Designing a minibinder against a DUF3016 protein from Aquincola

The site on this DUF3016 domain-containing protein from Aquincola posed a mixed chemical problem. It offered a β-strand with backbone groups available for pairing, but its greasy side chains lay among acids and arginines, beside a loop rich in proline. A binder had to cover the nonpolar surface while accommodating both kinds of charge.

Target sequence: MQTMQGLNRRFLAALVCLGGLMAQPGLAAAGAVRVELVEPARFADAGYSHRQATPVELAQLQQALQGALQPLAERGLPAGAQLQVQLLDVDLAGELELLRRPTGTEMRVMREITWPRLSLRWRLEQDGRELRAGEQLLSDLNYLAHQPPGRSAERYEPERRLLQRWFQQTFGPAGEAP

Starting binder: GIEIIEIDLERNGLTPEQAERVARAYLRYRARRAGNAALAREDARFRVTPRLIDGRLVRRFYPPADQEPEIPDQ

The predicted pose of the binder on its target:
Amino acid sequence: MQTMQGLNRRFLAALVCLGGLMAQPGLAAAGAVRVELVEPARFADAGYSHRQATPVELAQLQQALQGALQPLAERGLPAGAQLQVQLLDVDLAGELELLRRPTGTEMRVMREITWPRLSLRWRLEQDGRELRAGEQLLSDLNYLAHQPPGRSAERYEPERRLLQRWFQQTFGPAGEAP
Amino acid sequence: GIEIIEIDLERNGLTPEQAERVARAYLRYRARRAGNAALAREDARFRVTPRLIDGRLVRRFYPPADQEPEIPDQ
Repeated sequence: MQTMQGLNRRFLAALVCLGGLMAQPGLAAAGAVRVELVEPARFADAGYSHRQATPVELAQLQQALQGALQPLAERGLPAGAQLQVQLLDVDLAGELELLRRPTGTEMRVMREITWPRLSLRWRLEQDGRELRAGEQLLSDLNYLAHQPPGRSAERYEPERRLLQRWFQQTFGPAGEAP
Repeated sequence: GIEIIEIDLERNGLTPEQAERVARAYLRYRARRAGNAALAREDARFRVTPRLIDGRLVRRFYPPADQEPEIPDQ
């Protein structure tokens, strides 16, 4: 009685171990995303504190957009899927203004008519095969309603929120069910 | 309407008091151009919030809620 149970458990365990090592597809390859800025010198407004975005500002922008999508892609994309997102244009929320008098002060002014805009092209691949692709202009006309007052703010919050909304609409349960 | 004016004190070489004067001057300039008498007043008040953005102290100036047009529902 124990000999048959012992043999079956050891045989099943060995088979599971071999099968497990050979079949670790989903947990070993969570969904991934890569964000790229394409020719960012041509962006309409990508310099948060400078009229022309500096290399540091462009790196911060890329990291912010990558970070906004990373956790969503890991949880929301199929295992082994890779999402490539190319930003073709960025027009940051608000507008950099120079008040020349009295001292020449630079400020970022956010108004109802200065909503964020992102132009992007994207491609979703799995196992070297394109599943979906698209190109869109994203905007958030209501971006001022989403700003939490009184907290430490991260740079690019409106753009991050806009990109996250796009991801959820495109790859979320509602977006996949059309 | 102007909803938020954001000024980096260190980048602009401003004290808090100087930044407030700049924000007020800009608000009055824009209000006069828009014909908004309430915002054009010199004593218009701001709500001011300090923020840390990339380790820098930034001041955000929020105009009073009554800075919307006086007849927003007409």

All structures and binding effects described here were predicted by computation, not measured. At the start, the binder's first strand paired with target R108 and M110, its first helix lay over target L99, M107 and V109, and its second strand met the target loop from P148 to R155. Each design mutated the baseline, the best binder up to that point.

Design 1. E6->Q, L14->V, R30->W and R51->K were predicted to bind far worse, with no reliable complex. Binder E6 had hydrogen-bonded to target Y48, and binder R51 to the backbone of target P148. The mutations removed the acid and shortened the base, but their effects could not be separated.

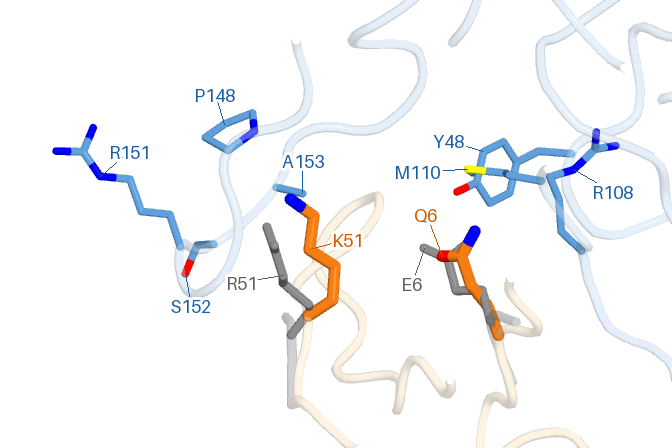
R51->K and E6->Q near target Y48, R108 and P148, with old side chains gray, new ones orange and target residues blue. Throughout, dashed lines are the polar contacts of just the one model drawn; some don't hold up in repeat predictions, and the text doesn't count them.

Design 2. For E3->A, I7->R and R51->H, the predicted effect was strongly negative, and the binder found no convincing placement. On its first strand, alanine offered less to target L144, and arginine put a charge beside target M107. Histidine may also have lacked the reach of binder R51.

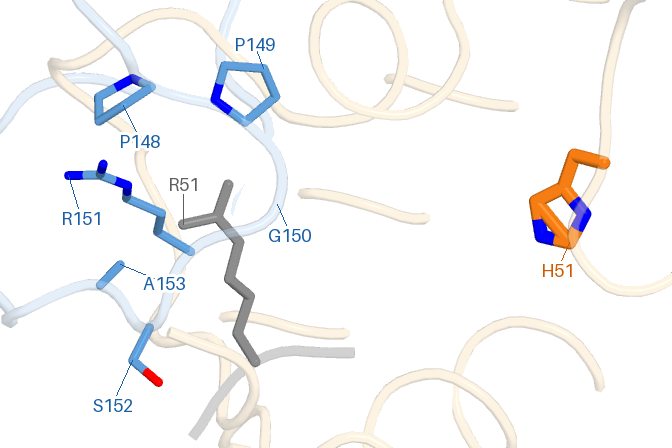
R51->H beside the target loop from P148 to A153.

Design 3. G1->T, I5->F, E6->K and Y26->W were predicted to bind much worse, again without a dependable structure. Binder I5 and Y26 had both rested against target M107, so enlarging them together may have crowded it. The charge reversal at binder position 6 was another suspect.

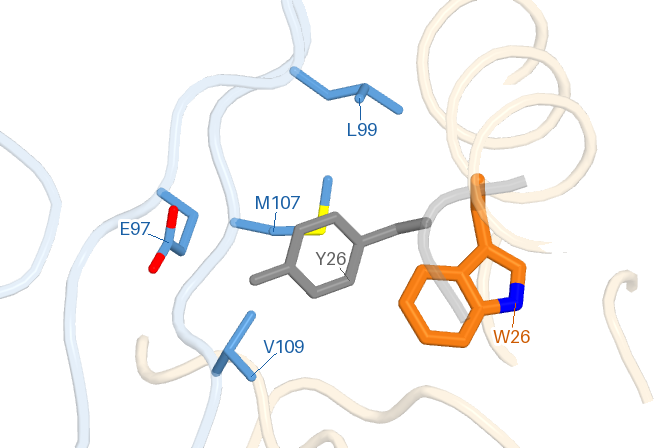
Y26->W with target E97, L99, M107 and V109.

Design 4. I2->V, E3->Y, I53->R and E68->F were predicted to bind better and became the baseline. Binder Y3 lay against target R111 and removed an acid from beside target E112, plausibly easing repulsion. Binder V2 touched target L144, while R53 made a salt bridge with target E154 and a hydrogen bond to the A153 backbone. Binder F68 had no lasting partner. Elsewhere, binder Y26 gained a hydrogen bond to target E97 but left L99, and binder D54 lost its salt bridge to target R155.

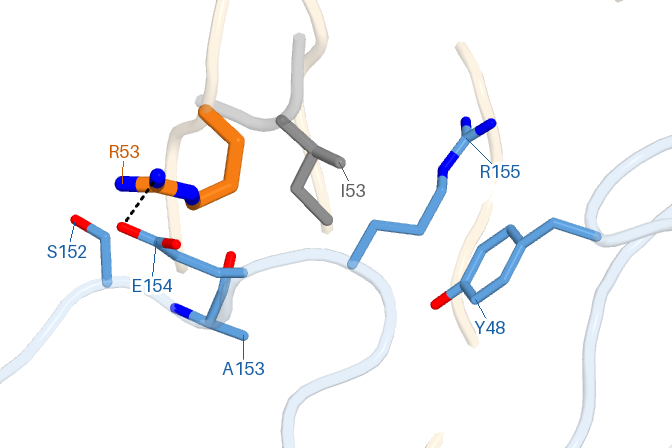
I53->R with target S152, A153, E154 and R155.

Design 5. The predicted effect of E6->M, I7->H, R51->A and L52->I was large and negative, leaving no credible complex. Methionine could not reproduce binder E6's hydrogen bond to target Y48, and histidine made binder position 7 more polar against target M107. Alanine removed the side chain that now bonded to the backbone of target R151.

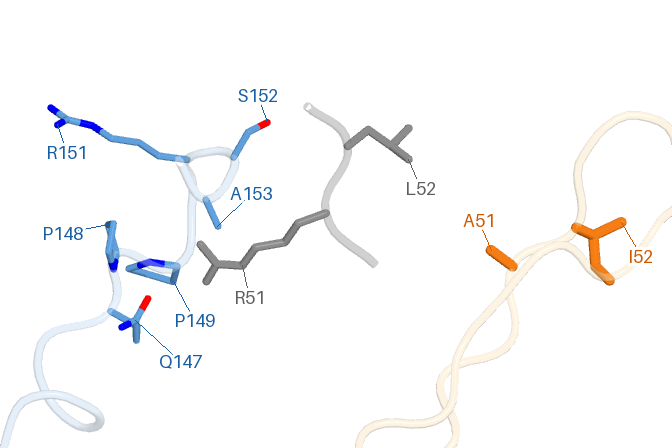
R51->A and L52->I near target R151, S152 and A153.

Design 6. With N12->Q, R51->E and P72->A, the binder was predicted to bind far worse and could not be placed reliably. Binder N12 had sat against target T105 and hydrogen-bonded to the E106 backbone, a geometry that a longer amide might miss. Binder position 51 changed charge, while P72 had lacked a regular partner.

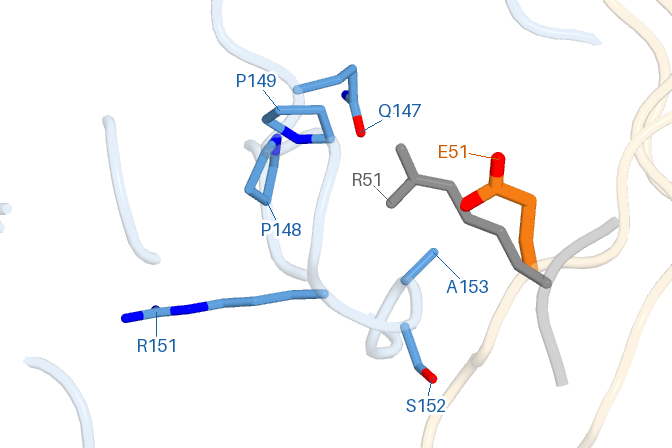
R51->E beside target R151, S152 and A153.

Design 7. V2->I, Y3->E, I7->L and R53->I had a strongly negative predicted effect, with no trustworthy binding mode. They undid the three mutations of design 4 that had touched the target, returning an acid to the neighborhood of target E112 and removing the salt bridge to target E154. The loss was much larger than the earlier gain, which the contacts did not explain.

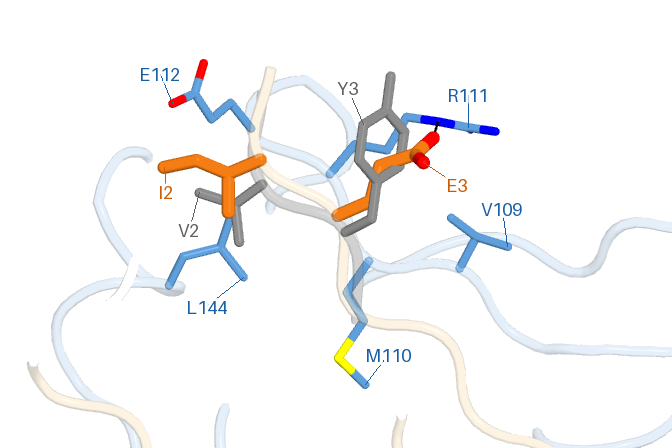
Y3->E and V2->I near target R111, E112 and L144.

Design 8. N12->Q and R51->E were predicted to bind far worse, and the complex remained uncertain. This repeated design 6 with binder P72 intact, so the proline mutation was not needed for the loss. Either the longer amide beside target E106, the new acid beside target S152, or their combination could have been responsible.

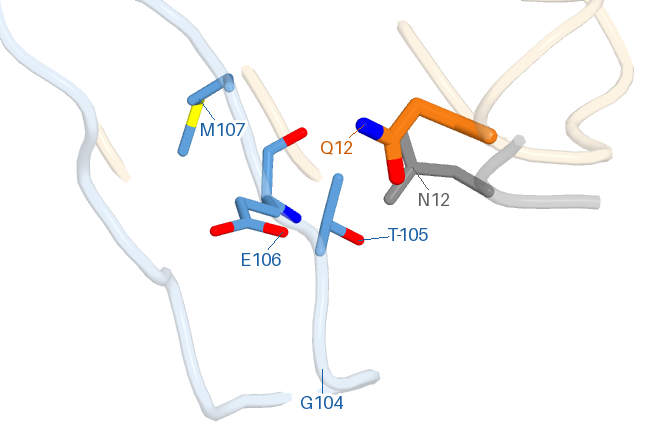
N12->Q with target G104, T105, E106 and M107.

Design 9. For E6->A, R51->H and L52->N, the predicted effect was negative. Binder A6 kept the backbone pairing with target R108 and touched Y48, but could not hydrogen-bond to it. Binder H51 touched only target A153, and N52 lost the backbone hydrogen bond to target S152. Binder I4 also left target Q147. Strand pairing evidently survived without the glutamate, though in a sparser interface.

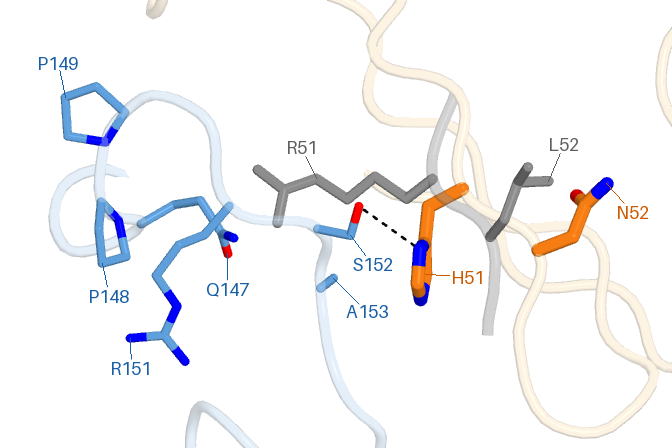
R51->H and L52->N near target R151, S152 and A153.

Design 10. G1->Q, R51->E and P63->V were predicted to bind far better and were carried forward. Binder E51 merely leaned on target S152, Q1 grazed target E112 and L144, and V63 made no persistent contact. The gains lay elsewhere: binder Y62 met target P148, and binder F68 settled against target V109 and R111. Replacing a proline in the third strand may have let these rings approach, though no mutation was isolated. Since E51 was acceptable here, N12->Q became the likelier cause of the losses in designs 6 and 8.

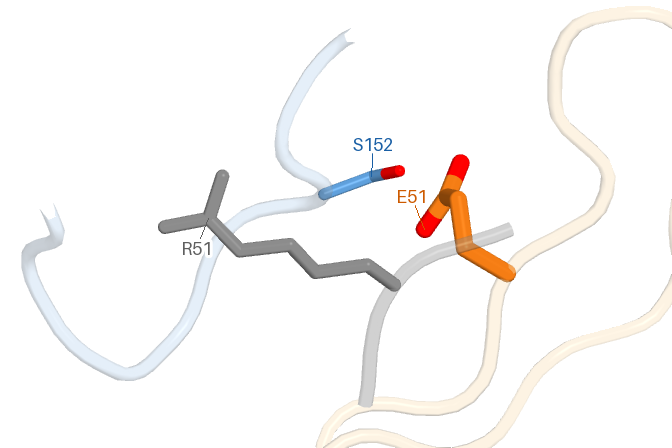
R51->E beside target S152.

Design 11. F46->Y and R53->I had a positive predicted effect and gave the next baseline. Binder I53 traded arginine's hydrogen bonds to the loop backbone for nonpolar contact with target A153 and R155. Binder E51 and R60 also reached target A153, suggesting a closer fit, while Y46 stayed off the interface. Isoleucine had been present in design 7 too, so its value may have depended on its neighbors.

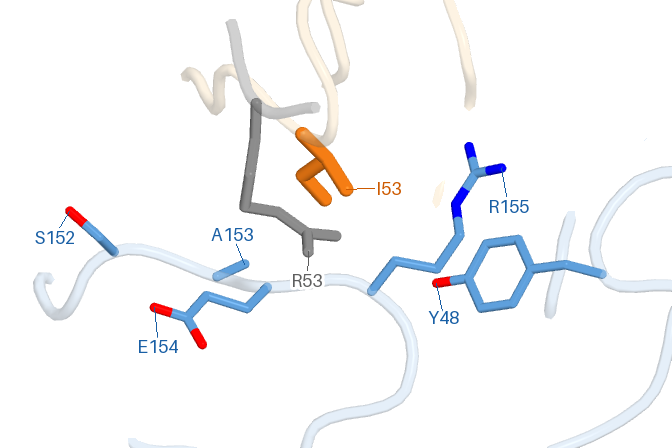
R53->I with target A153, E154 and R155.

Design 12. E6->D, R11->W and F68->V were predicted to bind much worse, in a different pose. Binder R11 had hydrogen-bonded to target S49 and H50 and formed a salt bridge with E106, whereas W11 lay against target L162, R165 and Q169. Binder D6 and V68 held no contacts. Weakening several anchors at once probably cost the binder its original placement.

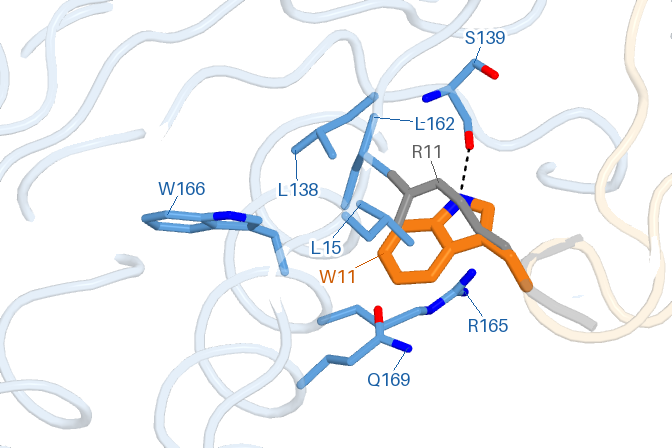
R11->W with target S139, L162, R165 and Q169.

Design 13. The predicted effect of I5->M, E6->P, R11->E and I53->S was severely negative, and no convincing complex emerged. Proline lacks the backbone NH used in strand pairing, a likely problem opposite target R108. Binder E11 would have faced another acid, target E106, and S53 offered little nonpolar surface to the target loop.

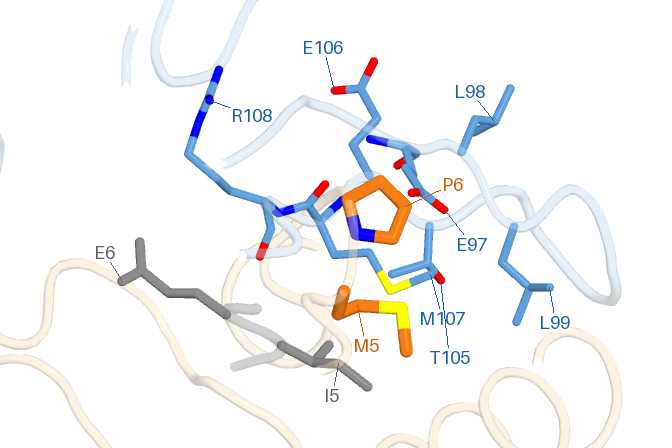
E6->P and I5->M along the target strand at M107 and R108.

Design 14. R11->Y, Y26->F and Q74->H were predicted to bind far worse. Binder Y11 still touched target H50 and hydrogen-bonded to E106, but lost the salt bridge and the hydrogen bonds to S49 and H50. Binder F26, lacking the hydroxyl, lost its hydrogen bond to target E97, along with its L99 contact. Binder H74 had no partner, and Y3 and F68 shed contacts. Aromatic bulk apparently did not replace the polar interactions.

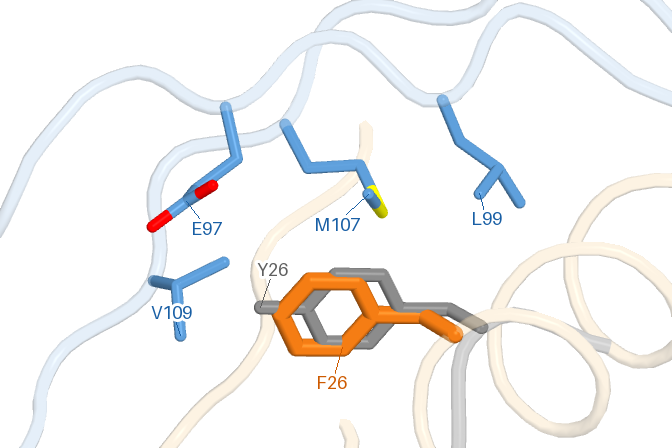
Y26->F with target E97, L99, M107 and V109.

Design 15. For I4->R and R60->S, the predicted effect was strongly negative. Binder R4 kept the backbone pairing with target M110 but lost isoleucine's contacts with L144 and Q147, suggesting that a charged chain suited this largely greasy patch poorly. Binder S60 lost arginine's hydrogen bond to target Q147 and its contact with A153.

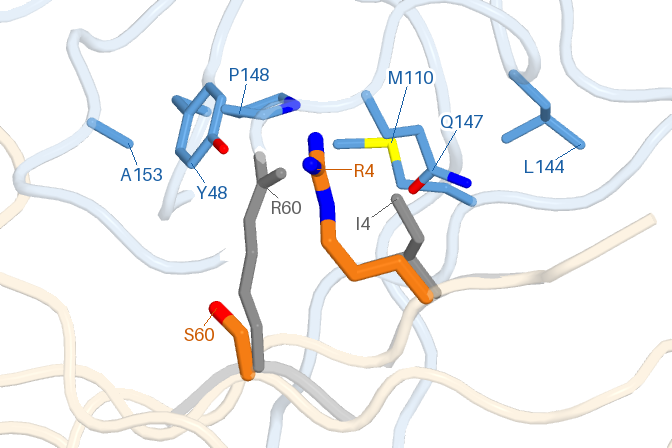
I4->R and R60->S near target M110, L144, Q147 and A153.

Design 11 was the best overall, with a confidently modelled interface, and was predicted to bind far better than the start. It carried G1->Q, I2->V, E3->Y, F46->Y, R51->E, P63->V and E68->F, with isoleucine restored at position 53.

Final binder: QVYIIEIDLERNGLTPEQAERVARAYLRYRARRAGNAALAREDARYRVTPELIDGRLVRRFYVPADQFPEIPDQ

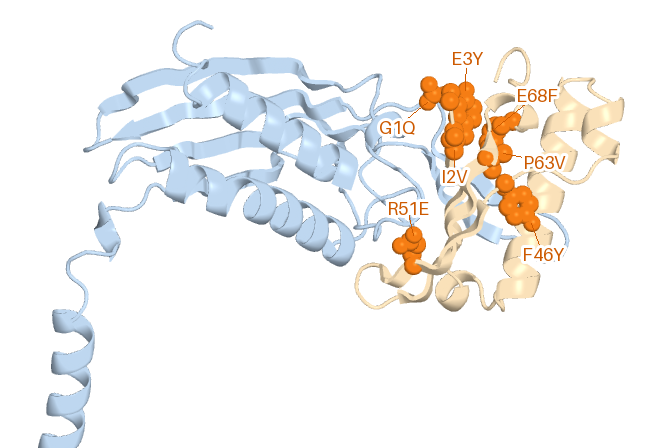
The final complex, with the target pale blue, the binder pale orange and side chains that differ from the start as orange spheres.

The predictions favored a binder strand paired with target R108 and M110, with nonpolar I4 and I5 covering the target methionines and E6 bonding to target Y48. They also favored binder R11 against target S49, H50 and E106, the short amide of N12 at the E106 backbone, and Y26 covering target M107 and V109 while bonding to E97. Around this core, the preferred binder had aromatic Y3 and F68 by target R111, Y62 on the target prolines, and R60 reaching target Q147. Binder E51, I53 and D54 lined the target loop, with D54 pairing with R155.

Mutations always came in groups, so these preferences remain inferences. The predictions argued against proline in the pairing strand, acids at binder positions 3 and 11, charge at position 4, a longer amide at 12, and losing the hydrogen-bonding groups at 6, 26 and 60.